User: The target is pyrimidine 5'-nucleotidase from Chloroflexota.

Target sequence: MIKVLAFDLDETLYPPRTGLMEAINERIKLYMVEKLGFNPQEVDRIRQNYYLTYGTSLRGLMVEHNIDPDDYLRFVHDVPLERYLSPNNREFREALSRIPLEKVIFTNASREHALNIINYLGLAGLFSRIVDIRDLNFICKPNHQAYERFLEIVGVKGEECILVDDTPRNLVAAKAFGIITVLIGGEPQEGVDFVIQTLAEIEGVVKEILAVEKMKG

Starting minibinder: DEPLRLLYRLLARLLDAAARGEFSYYNLSTLVGRFIKLHPGEIREGGRPLSLEEARRRVERFYERYGASRDSSIRERIARMSEEEAVAFVAAQ

Structure prediction before any mutation:
Amino acid sequence: MIKVLAFDLDETLYPPRTGLMEAINERIKLYMVEKLGFNPQEVDRIRQNYYLTYGTSLRGLMVEHNIDPDDYLRFVHDVPLERYLSPNNREFREALSRIPLEKVIFTNASREHALNIINYLGLAGLFSRIVDIRDLNFICKPNHQAYERFLEIVGVKGEECILVDDTPRNLVAAKAFGIITVLIGGEPQEGVDFVIQTLAEIEGVVKEILAVEKMKG
Amino acid sequence: DEPLRLLYRLLARLLDAAARGEFSYYNLSTLVGRFIKLHPGEIREGGRPLSLEEARRRVERFYERYGASRDSSIRERIARMSEEEAVAFVAAQ
């Protein structure tokens, strides 16, 4: 029985190509140069190496430079949301409120960033939980450990969960746990059970998933 | 008999939604696949269970008739039918 509807945060609760993720990426480079003294010409190479070696730049910085991850997260997410995002989400807010499932956030970002986004978008009170990078012990999607931690924290089996995410590889990984996968803003592809183009479409998709579950003998 | 009628009711309703642009044919295909997986060997006709291949073939024929048609007249007719009428219409195929 389906119990939980989970959403990715960045470029899922708001559309891609707003400039926000580019701004965050520039903050990461700035952190490395100004706070840690990296050569600006080497930052991209080092970030790529950490991504390949540790799964994220943050983990690489934690392991190799013993940074304070709270300081990092505060710095890199210090971006003016109003420059990049529109607060108009009435259709999605109303659709989400009608869905009879626990709604949660499953993000590779910080809880503080998630709350800032949720509040700016007018979605306060709609999510019972935020499972953030700290909850995940800094092991991010699509690493399988992130999904193990997520399911443990929320207290459900994978087959009781629907995940909405804009990144196909995050959904492919979720399939290994029996999670029902919904891609927003993309094309049908392997590892993706459902595709939506707007967030409001999730209401219709969830309704039909629940209807099929009730037809089970 | 009962699971097959439930499948046809699902298809009839969702083809109406798809005709209005409110549900994609890809998502419909996924729902049908989930329904079949939830009823292994339970899809019957005349008391005899349909094989997985027989059930798949009926769904494919239904898709070809209703899902791939560029003529929307069949979908519009189904959309105006009662649930009982739509089930009977699809079952007659």
């Amino acid at each position: 029985m389906i119990k939980v509807l989970a959403f990715d945060l960045d470029e899922t609760l708001y559309p891609p190509r707003t400039g926000l993720m580019e701004a965050i990426n520039e903050r990461i480079k700035l952190y490395m140069v100004e706070k840690l003294g990296f050569n600006p010409q080497e930052v991209d190479r080092i970030r790529q190496n950490y991504y390949l070696t540790y799964g994220t730049s943050l983990r690489g910085l934690m392991v190799e430079h013993n940074i304070d991850p709270d300081d990092y997260l505060r710095f890199v997410h210090d971006v003016p949301l109003e420059r990049y995002l529109s607060p108009n989400n009435r259709e999605f807010r109303e659709a989400l409120s009608r869905i009879p499932l626990e709604k949660v956030i499953f993000t590779n970002a910080s809880r503080e960033h998630a709350l800032n986004i949720i509040n700016y978008l007018g979605l306060a009170g709609l999510f019972s939980r935020i499972v953030d990078i700290r909850d995940l012990n800094f092991i991010c999607k699509p690493n399988h450990q992130a999904y193990e931690r997520f399911l443990e924290i929320v207290g459900v089996k994978g087959e009781e969960c629907i995940l909405v995410d804009d990144t196909p590889r995050n959904l492919v990984a979720a399939k290994a746990f029996g999670i029902i996968t919904v891609l927003i803003g993309g094309e049908p592809q392997e590892g993706v059970d459902f595709v939506i183009q707007t967030l409001a479409e999730i209401e219709g998709v969830v309704k039909e998933i629940l209807a099929v579950e009730k037809m089970k003998g | 008999d009962e699971p097959l009628r439930l499948l046809y009711r699902l298809l009839a309703r969702l083809l109406d939604a798809a005709a209005r642009g409110e549900f994609s044919y890809y998502n419909l295909s996924t729902l049908v696949g989930r329904f079949i997986k939830l009823h292994p060997g339970e899809i019957r006709e005349g008391g005899r269970p349909l094989s997985l291949e027989e059930a798949r073939r009926r769904v494919e024929r239904f898709y070809e008739r209703y899902g791939a048609s560029r003529d929307s007249s069949i979908r519009e007719r189904i959309a105006r039918m009662s649930e009982e009428e739509a089930v009977a219409f699809v079952a007659a195929q």

All structures and outcomes here are inferred from computed predictions, not measured.

Does changing the binder's leucine 6 to glutamine, aspartate 16 to glutamine, histidine 39 to phenylalanine and isoleucine 74 to leucine sacrifice binding strength?

Expert: No, predicted strength improves, making this candidate the current lead. Phe39 gives up histidine's hydrogen bond to the backbone of target Met215 but still rests against target Lys216. That lysine gains a hydrogen bond with binder Leu38's backbone and a salt bridge with binder Glu42, which may explain the improvement. Gln6 only grazes Met215, and positions 16 and 74 make no lasting contact.

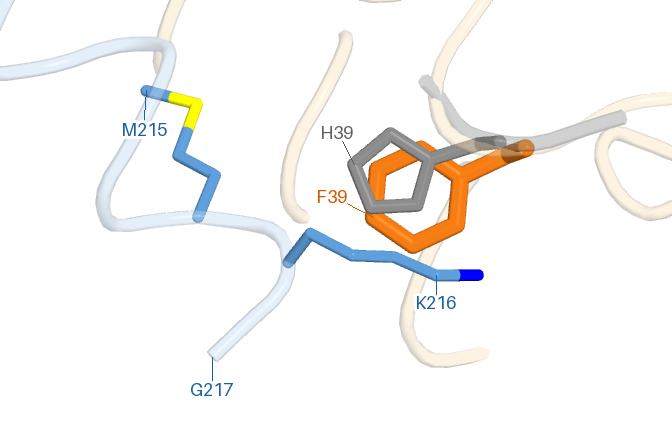
Histidine 39 to phenylalanine near Met215 and Lys216, with the old side chain gray, the new one orange and target residues blue. In every panel, a dashed line is a polar contact in that particular model; the text goes by what most predictions agree on, which may be fewer bonds.

User: Should tyrosine 26 to tryptophan, asparagine 27 to tryptophan, threonine 30 to glutamate and leucine 38 to phenylalanine be avoided?

Expert: Together, yes: predicted binding drops sharply, with no reliable docking. In the current lead, binder Tyr26, Asn27 and Thr30 hydrogen-bond to the target backbone at Val192, Val195 and Asp193, respectively. Such bonds need precise geometry, which larger side chains probably disrupt.

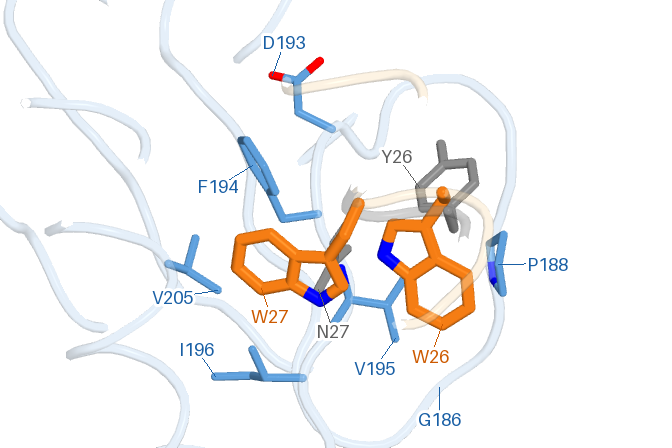
Tyrosine 26 and asparagine 27 to tryptophan, overlaid on the earlier pose near target Pro188, Phe194 and Val195.

User: Weaker or stronger: the binder with leucine 10 to phenylalanine and phenylalanine 35 to tryptophan?

Expert: Weaker, the model predicts. Phe10 keeps leucine's contacts with target Val212 and Met215, and Trp35 adds Val212 to its Met215 contact. However, target Lys216 loses its hydrogen bond and salt bridge. The larger rings may nudge the binder away from it.

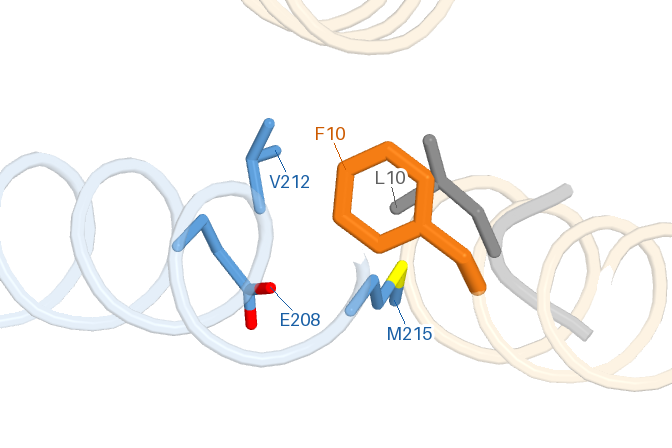
Leucine 10 to phenylalanine beside target Val212 and Met215.

User: Do glutamine 6 to leucine, leucine 14 to proline, leucine 31 to isoleucine and leucine 38 to phenylalanine sacrifice strength?

Expert: Yes, predicted strength falls steeply, and the binder finds no convincing position. Its Leu14 lay against target Glu208, Leu31 against Phe194, Glu208 and Ile209, and Leu38 against Val212 and Lys216. Proline inside the first helix is a likely culprit because it breaks helical hydrogen bonding.

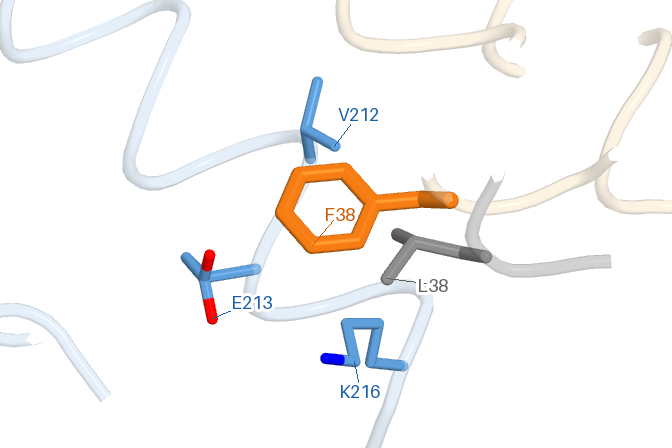
Leucine 38 to phenylalanine near target Val212, Glu213 and Lys216.

User: Should phenylalanine 23 to histidine, asparagine 27 to tyrosine, arginine 34 to tryptophan and phenylalanine 35 to tyrosine be avoided?

Expert: As a set, yes: modelled binding is far weaker. The binder shifts, bringing His23 and Tyr27 to target Glu201. Trp34 leaves target Ile180 for Ile209 and its neighbors, while Tyr35 trades Met215 for Val212. These contacts apparently cannot replace Asn27's hydrogen bond and the lost packing of binder Leu10 and Leu14.

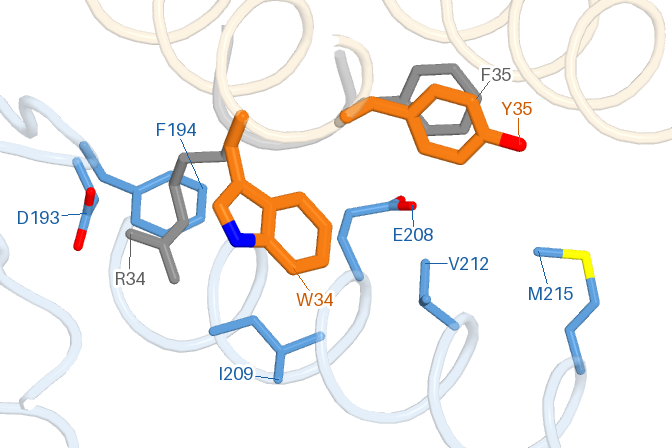
Arginine 34 to tryptophan and phenylalanine 35 to tyrosine near target Phe194, Ile209 and Val212, with the old binder overlaid on the new pose.

User: Weaker or stronger: asparagine 27 to glutamine with leucine 38 to arginine?

Expert: Much weaker in the prediction, with no dependable binding arrangement. Glutamine's extra carbon could carry the amide past target Val195's backbone. Arginine puts a positive charge where leucine met target Val212 and the positive Lys216. Either could be responsible.

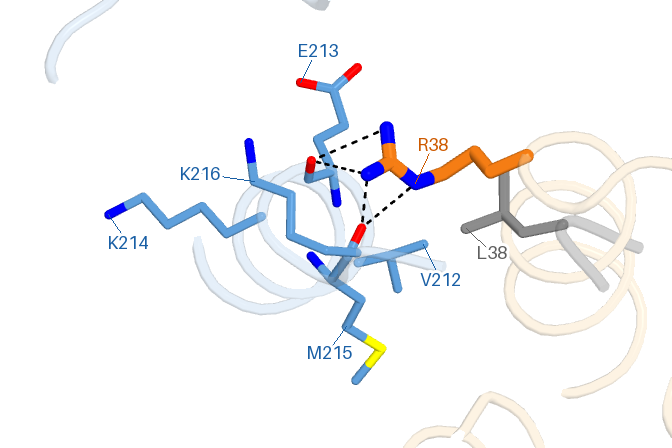
Leucine 38 to arginine near target Val212 and Lys216.

User: Is strength sacrificed by arginine 13 to asparagine, tyrosine 26 to asparagine, phenylalanine 35 to tryptophan and leucine 38 to aspartate?

Expert: Yes, a large loss is predicted, and the placement is uncertain. The candidate removes binder Arg13's salt bridge with target Glu208 and the ring covering target Pro188 and Val195. Aspartate is also probably a poor partner for the target's hydrophobic Val212.

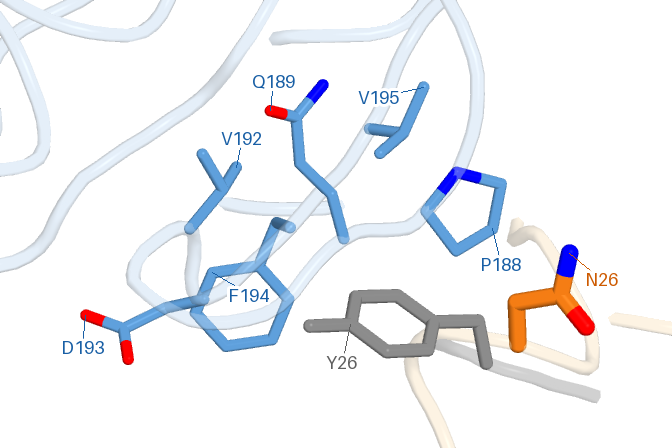
Tyrosine 26 to asparagine near target Pro188, Val192 and Val195.

User: Should leucine 14 to tyrosine, phenylalanine 35 to tryptophan, phenylalanine 39 to methionine and glutamate 42 to glutamine be avoided?

Expert: In combination, yes: computed binding drops heavily. Tyr14 adds a hydrogen bond to target Glu208 and Trp35 reaches Val212, but binder Leu10 and Leu38 lose that valine. Met39 and the uncharged Gln42 both let go of target Lys216, and Leu38's hydrogen bond to it disappears, again suggesting that this lysine matters.

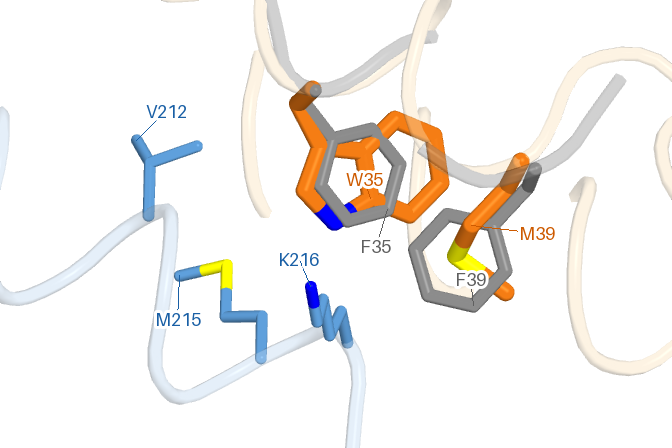
Phenylalanine 35 to tryptophan and phenylalanine 39 to methionine near target Val212, Met215 and Lys216.

User: Weaker or stronger: leucine 10 to isoleucine, asparagine 27 to aspartate, leucine 31 to phenylalanine and leucine 38 to tyrosine?

Expert: Far weaker by prediction, with no trustworthy pose. Aspartate resembles asparagine in shape, but its side chain cannot donate a hydrogen bond, which may matter at target Val195. The rings could also crowd target Phe194, Ile209 and Val212, where leucines fitted.

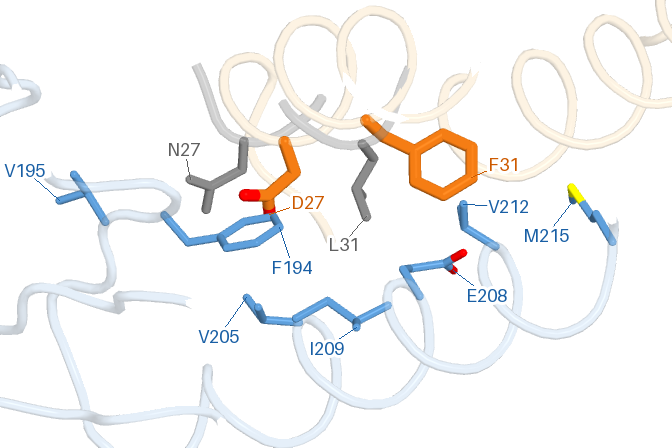
Leucine 31 to phenylalanine and asparagine 27 to aspartate, overlaid on the earlier pose near target Phe194, Val195 and Ile209.

User: Do leucine 14 to phenylalanine, tyrosine 26 to proline, asparagine 27 to arginine and phenylalanine 39 to methionine cost strength?

Expert: Yes, expected strength falls greatly, and the model cannot place the binder confidently. Proline lacks tyrosine's hydroxyl and reach, while arginine is much longer than asparagine, so the hydrogen bonds to target Val192 and Val195 probably both suffer.

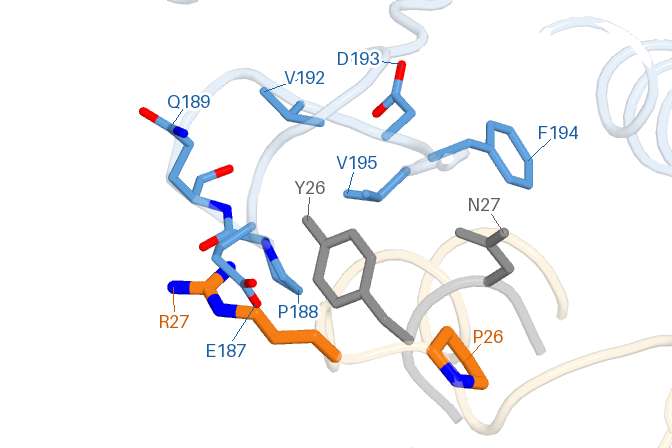
Tyrosine 26 to proline and asparagine 27 to arginine, overlaid on the earlier pose near target Pro188, Val192 and Val195.

User: Should phenylalanine 23 to alanine and leucine 28 to alanine be avoided?

Expert: No, they boost predicted binding, and this candidate becomes the current lead. Ala23 gives up the ring's contacts with target Gly204 and Glu208, and position 28 has no steady contact either way. Binder Leu14 eases off Glu208, while Gln6 gains a hydrogen bond to target Met215's backbone. Less bulk may let the binder settle better.

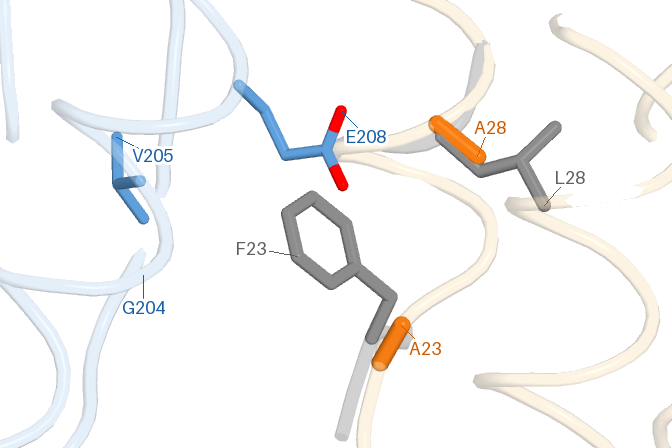
Phenylalanine 23 and leucine 28 to alanine, with target Gly204, Val205 and Glu208.

User: Weaker or stronger: alanine 23 to valine, proline 40 to alanine, proline 49 to valine and tyrosine 63 to phenylalanine?

Expert: Stronger, according to the model, so this is now the current lead. None of these positions touches the target consistently, before or after, so contacts do not explain the gain.

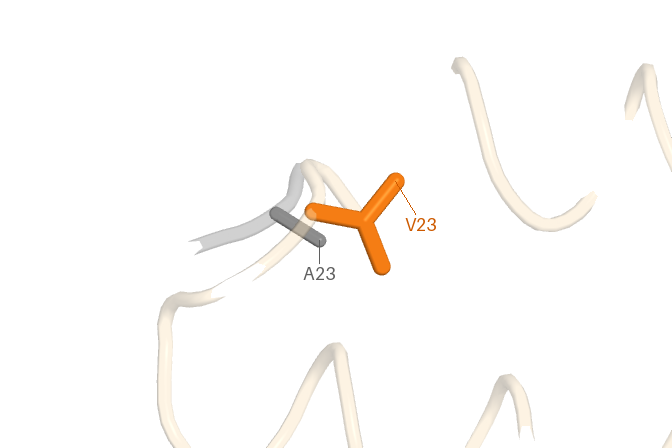
Alanine 23 to valine, with no target residue close enough to draw.

User: Do glycine 33 to asparagine and glycine 46 to aspartate sacrifice strength?

Expert: No, predicted strength is roughly preserved, and the current lead stays. Neither position engages the target with or without its substitution.

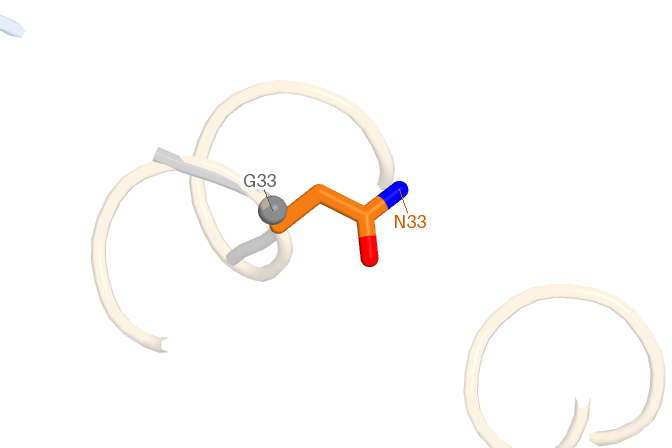
Glycine 33 to asparagine, with no target residue near enough to show.

User: Should tyrosine 26 to serine and leucine 31 to arginine be avoided?

Expert: As a pair, yes: predicted binding plunges, with no credible docking. Serine keeps a hydroxyl but lacks the ring that now covers target Pro188, Phe194 and Val195. Arginine brings charge to the greasy patch at target Phe194 and Ile209, probably a poor match despite nearby Glu208.

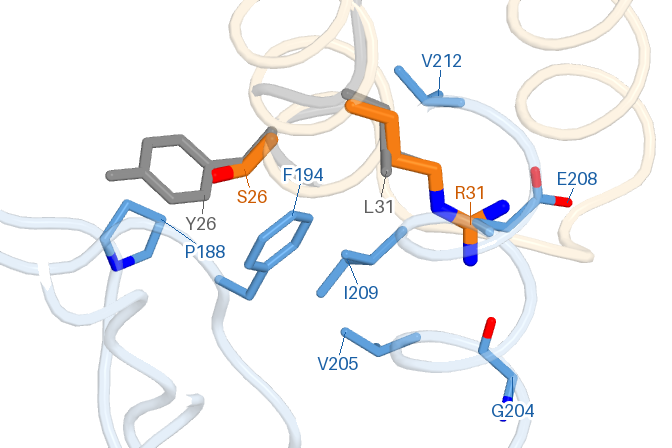
Leucine 31 to arginine and tyrosine 26 to serine, overlaid on the earlier pose near target Pro188, Phe194 and Ile209.

User: Weaker or stronger: glutamine 6 to serine, leucine 31 to isoleucine, phenylalanine 35 to methionine and leucine 38 to tyrosine?

Expert: Much weaker, as computed. Ile31 keeps leucine's partners, Met35 adds target Val212, and Tyr38 reaches target Glu213. But the hydrogen bonds from positions 6 and 38 vanish, as does binder Glu42's salt bridge, and binder Leu10 and Arg34 lose packing. Those losses seem to outweigh the additions.

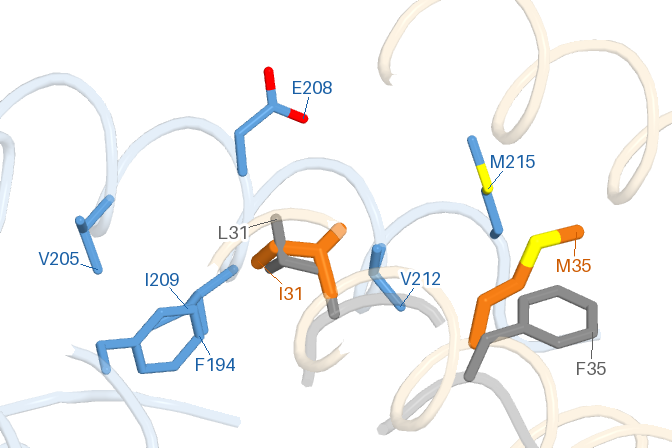
Leucine 31 to isoleucine and phenylalanine 35 to methionine near target Phe194, Ile209, Val212 and Met215.

User: Is strength sacrificed by asparagine 27 to phenylalanine, leucine 38 to alanine, phenylalanine 39 to methionine and glutamate 42 to aspartate?

Expert: Yes, severely in the prediction, and no clear pose emerges. Phenylalanine's side chain cannot hydrogen-bond to target Val195. The other substitutions shrink the residues around target Val212, Met215 and Lys216, so both ends of the interface probably loosen.

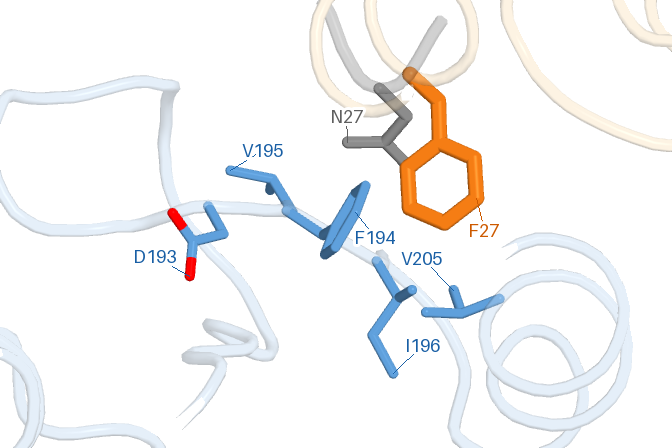
Asparagine 27 to phenylalanine near target Phe194 and Val195.

User: Should tyrosine 26 to methionine, asparagine 27 to glutamine, leucine 31 to glutamine and phenylalanine 35 to histidine be avoided?

Expert: Together, yes: modelled binding is far poorer, and the binder's position is unresolved. Methionine lacks the hydroxyl for target Val192, while Gln31 and His35 put polar groups where hydrophobic ones covered target Ile209 and Met215, which is likely unfavorable.

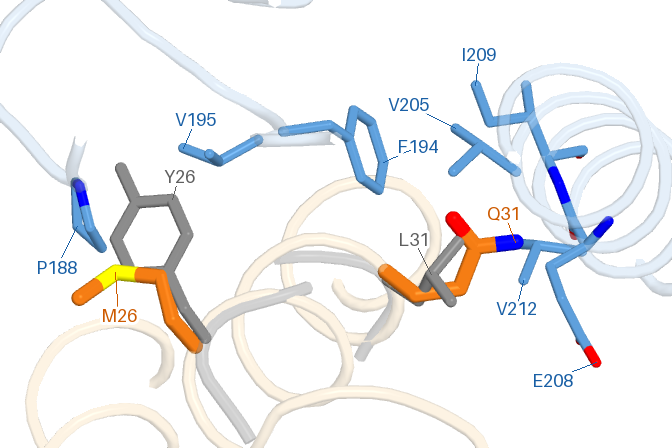
Tyrosine 26 to methionine and leucine 31 to glutamine, overlaid on the earlier pose near target Pro188, Phe194 and Ile209.

User: Weaker or stronger: leucine 14 to histidine, valine 23 to arginine, glycine 41 to glutamate and glutamate 76 to arginine?

Expert: Predicted to be much weaker. Arg23 gains a salt bridge with target Glu208, His14 merely brushes that residue as leucine did, and positions 41 and 76 stay uninvolved. The contacts leave this drop unexplained.

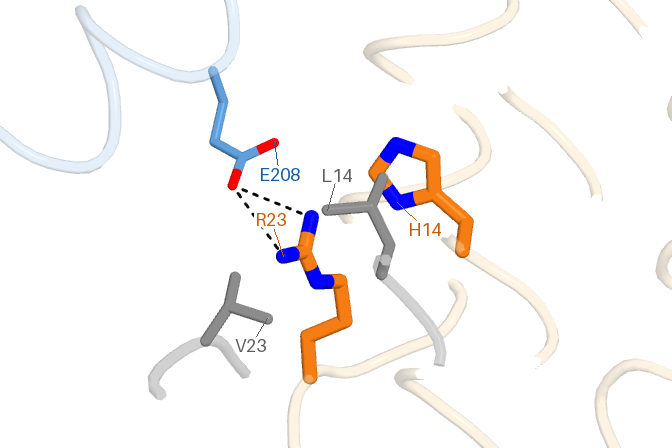
Valine 23 to arginine and leucine 14 to histidine beside target Glu208.

User: Which design is best overall?

Expert: The candidate that introduced Val23, Ala40, Val49 and Phe63, retaining the earlier Gln6, Gln16, Ala28, Phe39 and Leu74. Its predicted binding is far better than the start's, with a confidently modelled interface.

Final sequence: DEPLRQLYRLLARLLQAAARGEVSYYNASTLVGRFIKLFAGEIREGGRVLSLEEARRRVERFFERYGASRDSSLRERIARMSEEEAVAFVAAQ

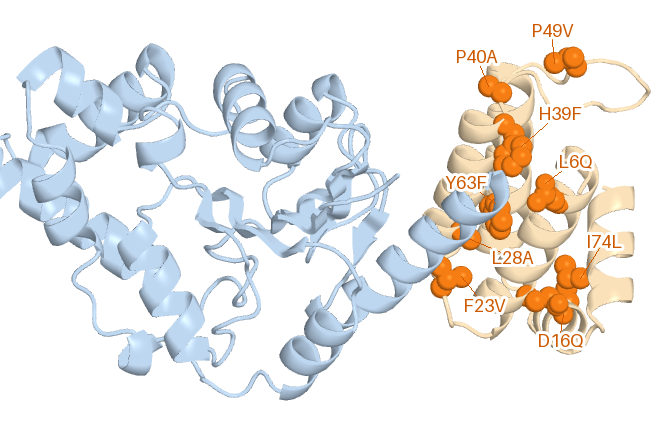
The final complex, with the target pale blue, the binder pale orange and side chains that differ from the start as orange spheres.

User: What does this target want from a binder?

Expert: The predictions favor binder Tyr26, Asn27 and Thr30, which hydrogen-bond to the target backbone at Val192, Val195 and Asp193 while packing around Phe194. They favor leucines at binder positions 10, 31 and 38, plus Phe35, against target Ile209, Val212 and Met215. At the edges, binder Arg13 pairs with target Glu208, and Arg34 lies across Ile180 and Phe194. Binder Gln6, Phe39, Glu42 and the Leu38 backbone hold the target's Met215 and Lys216. Position 23 needs no target contact, and alanine or valine serves there.

The predictions disfavor extra bulk or charge in the hydrophobic center, and losing the bonds to Lys216 for contacts elsewhere. Every candidate altering binder position 26, 27, 31 or 38 fares far worse, though substitutions always come in groups, so each residue's own contribution remains an inference.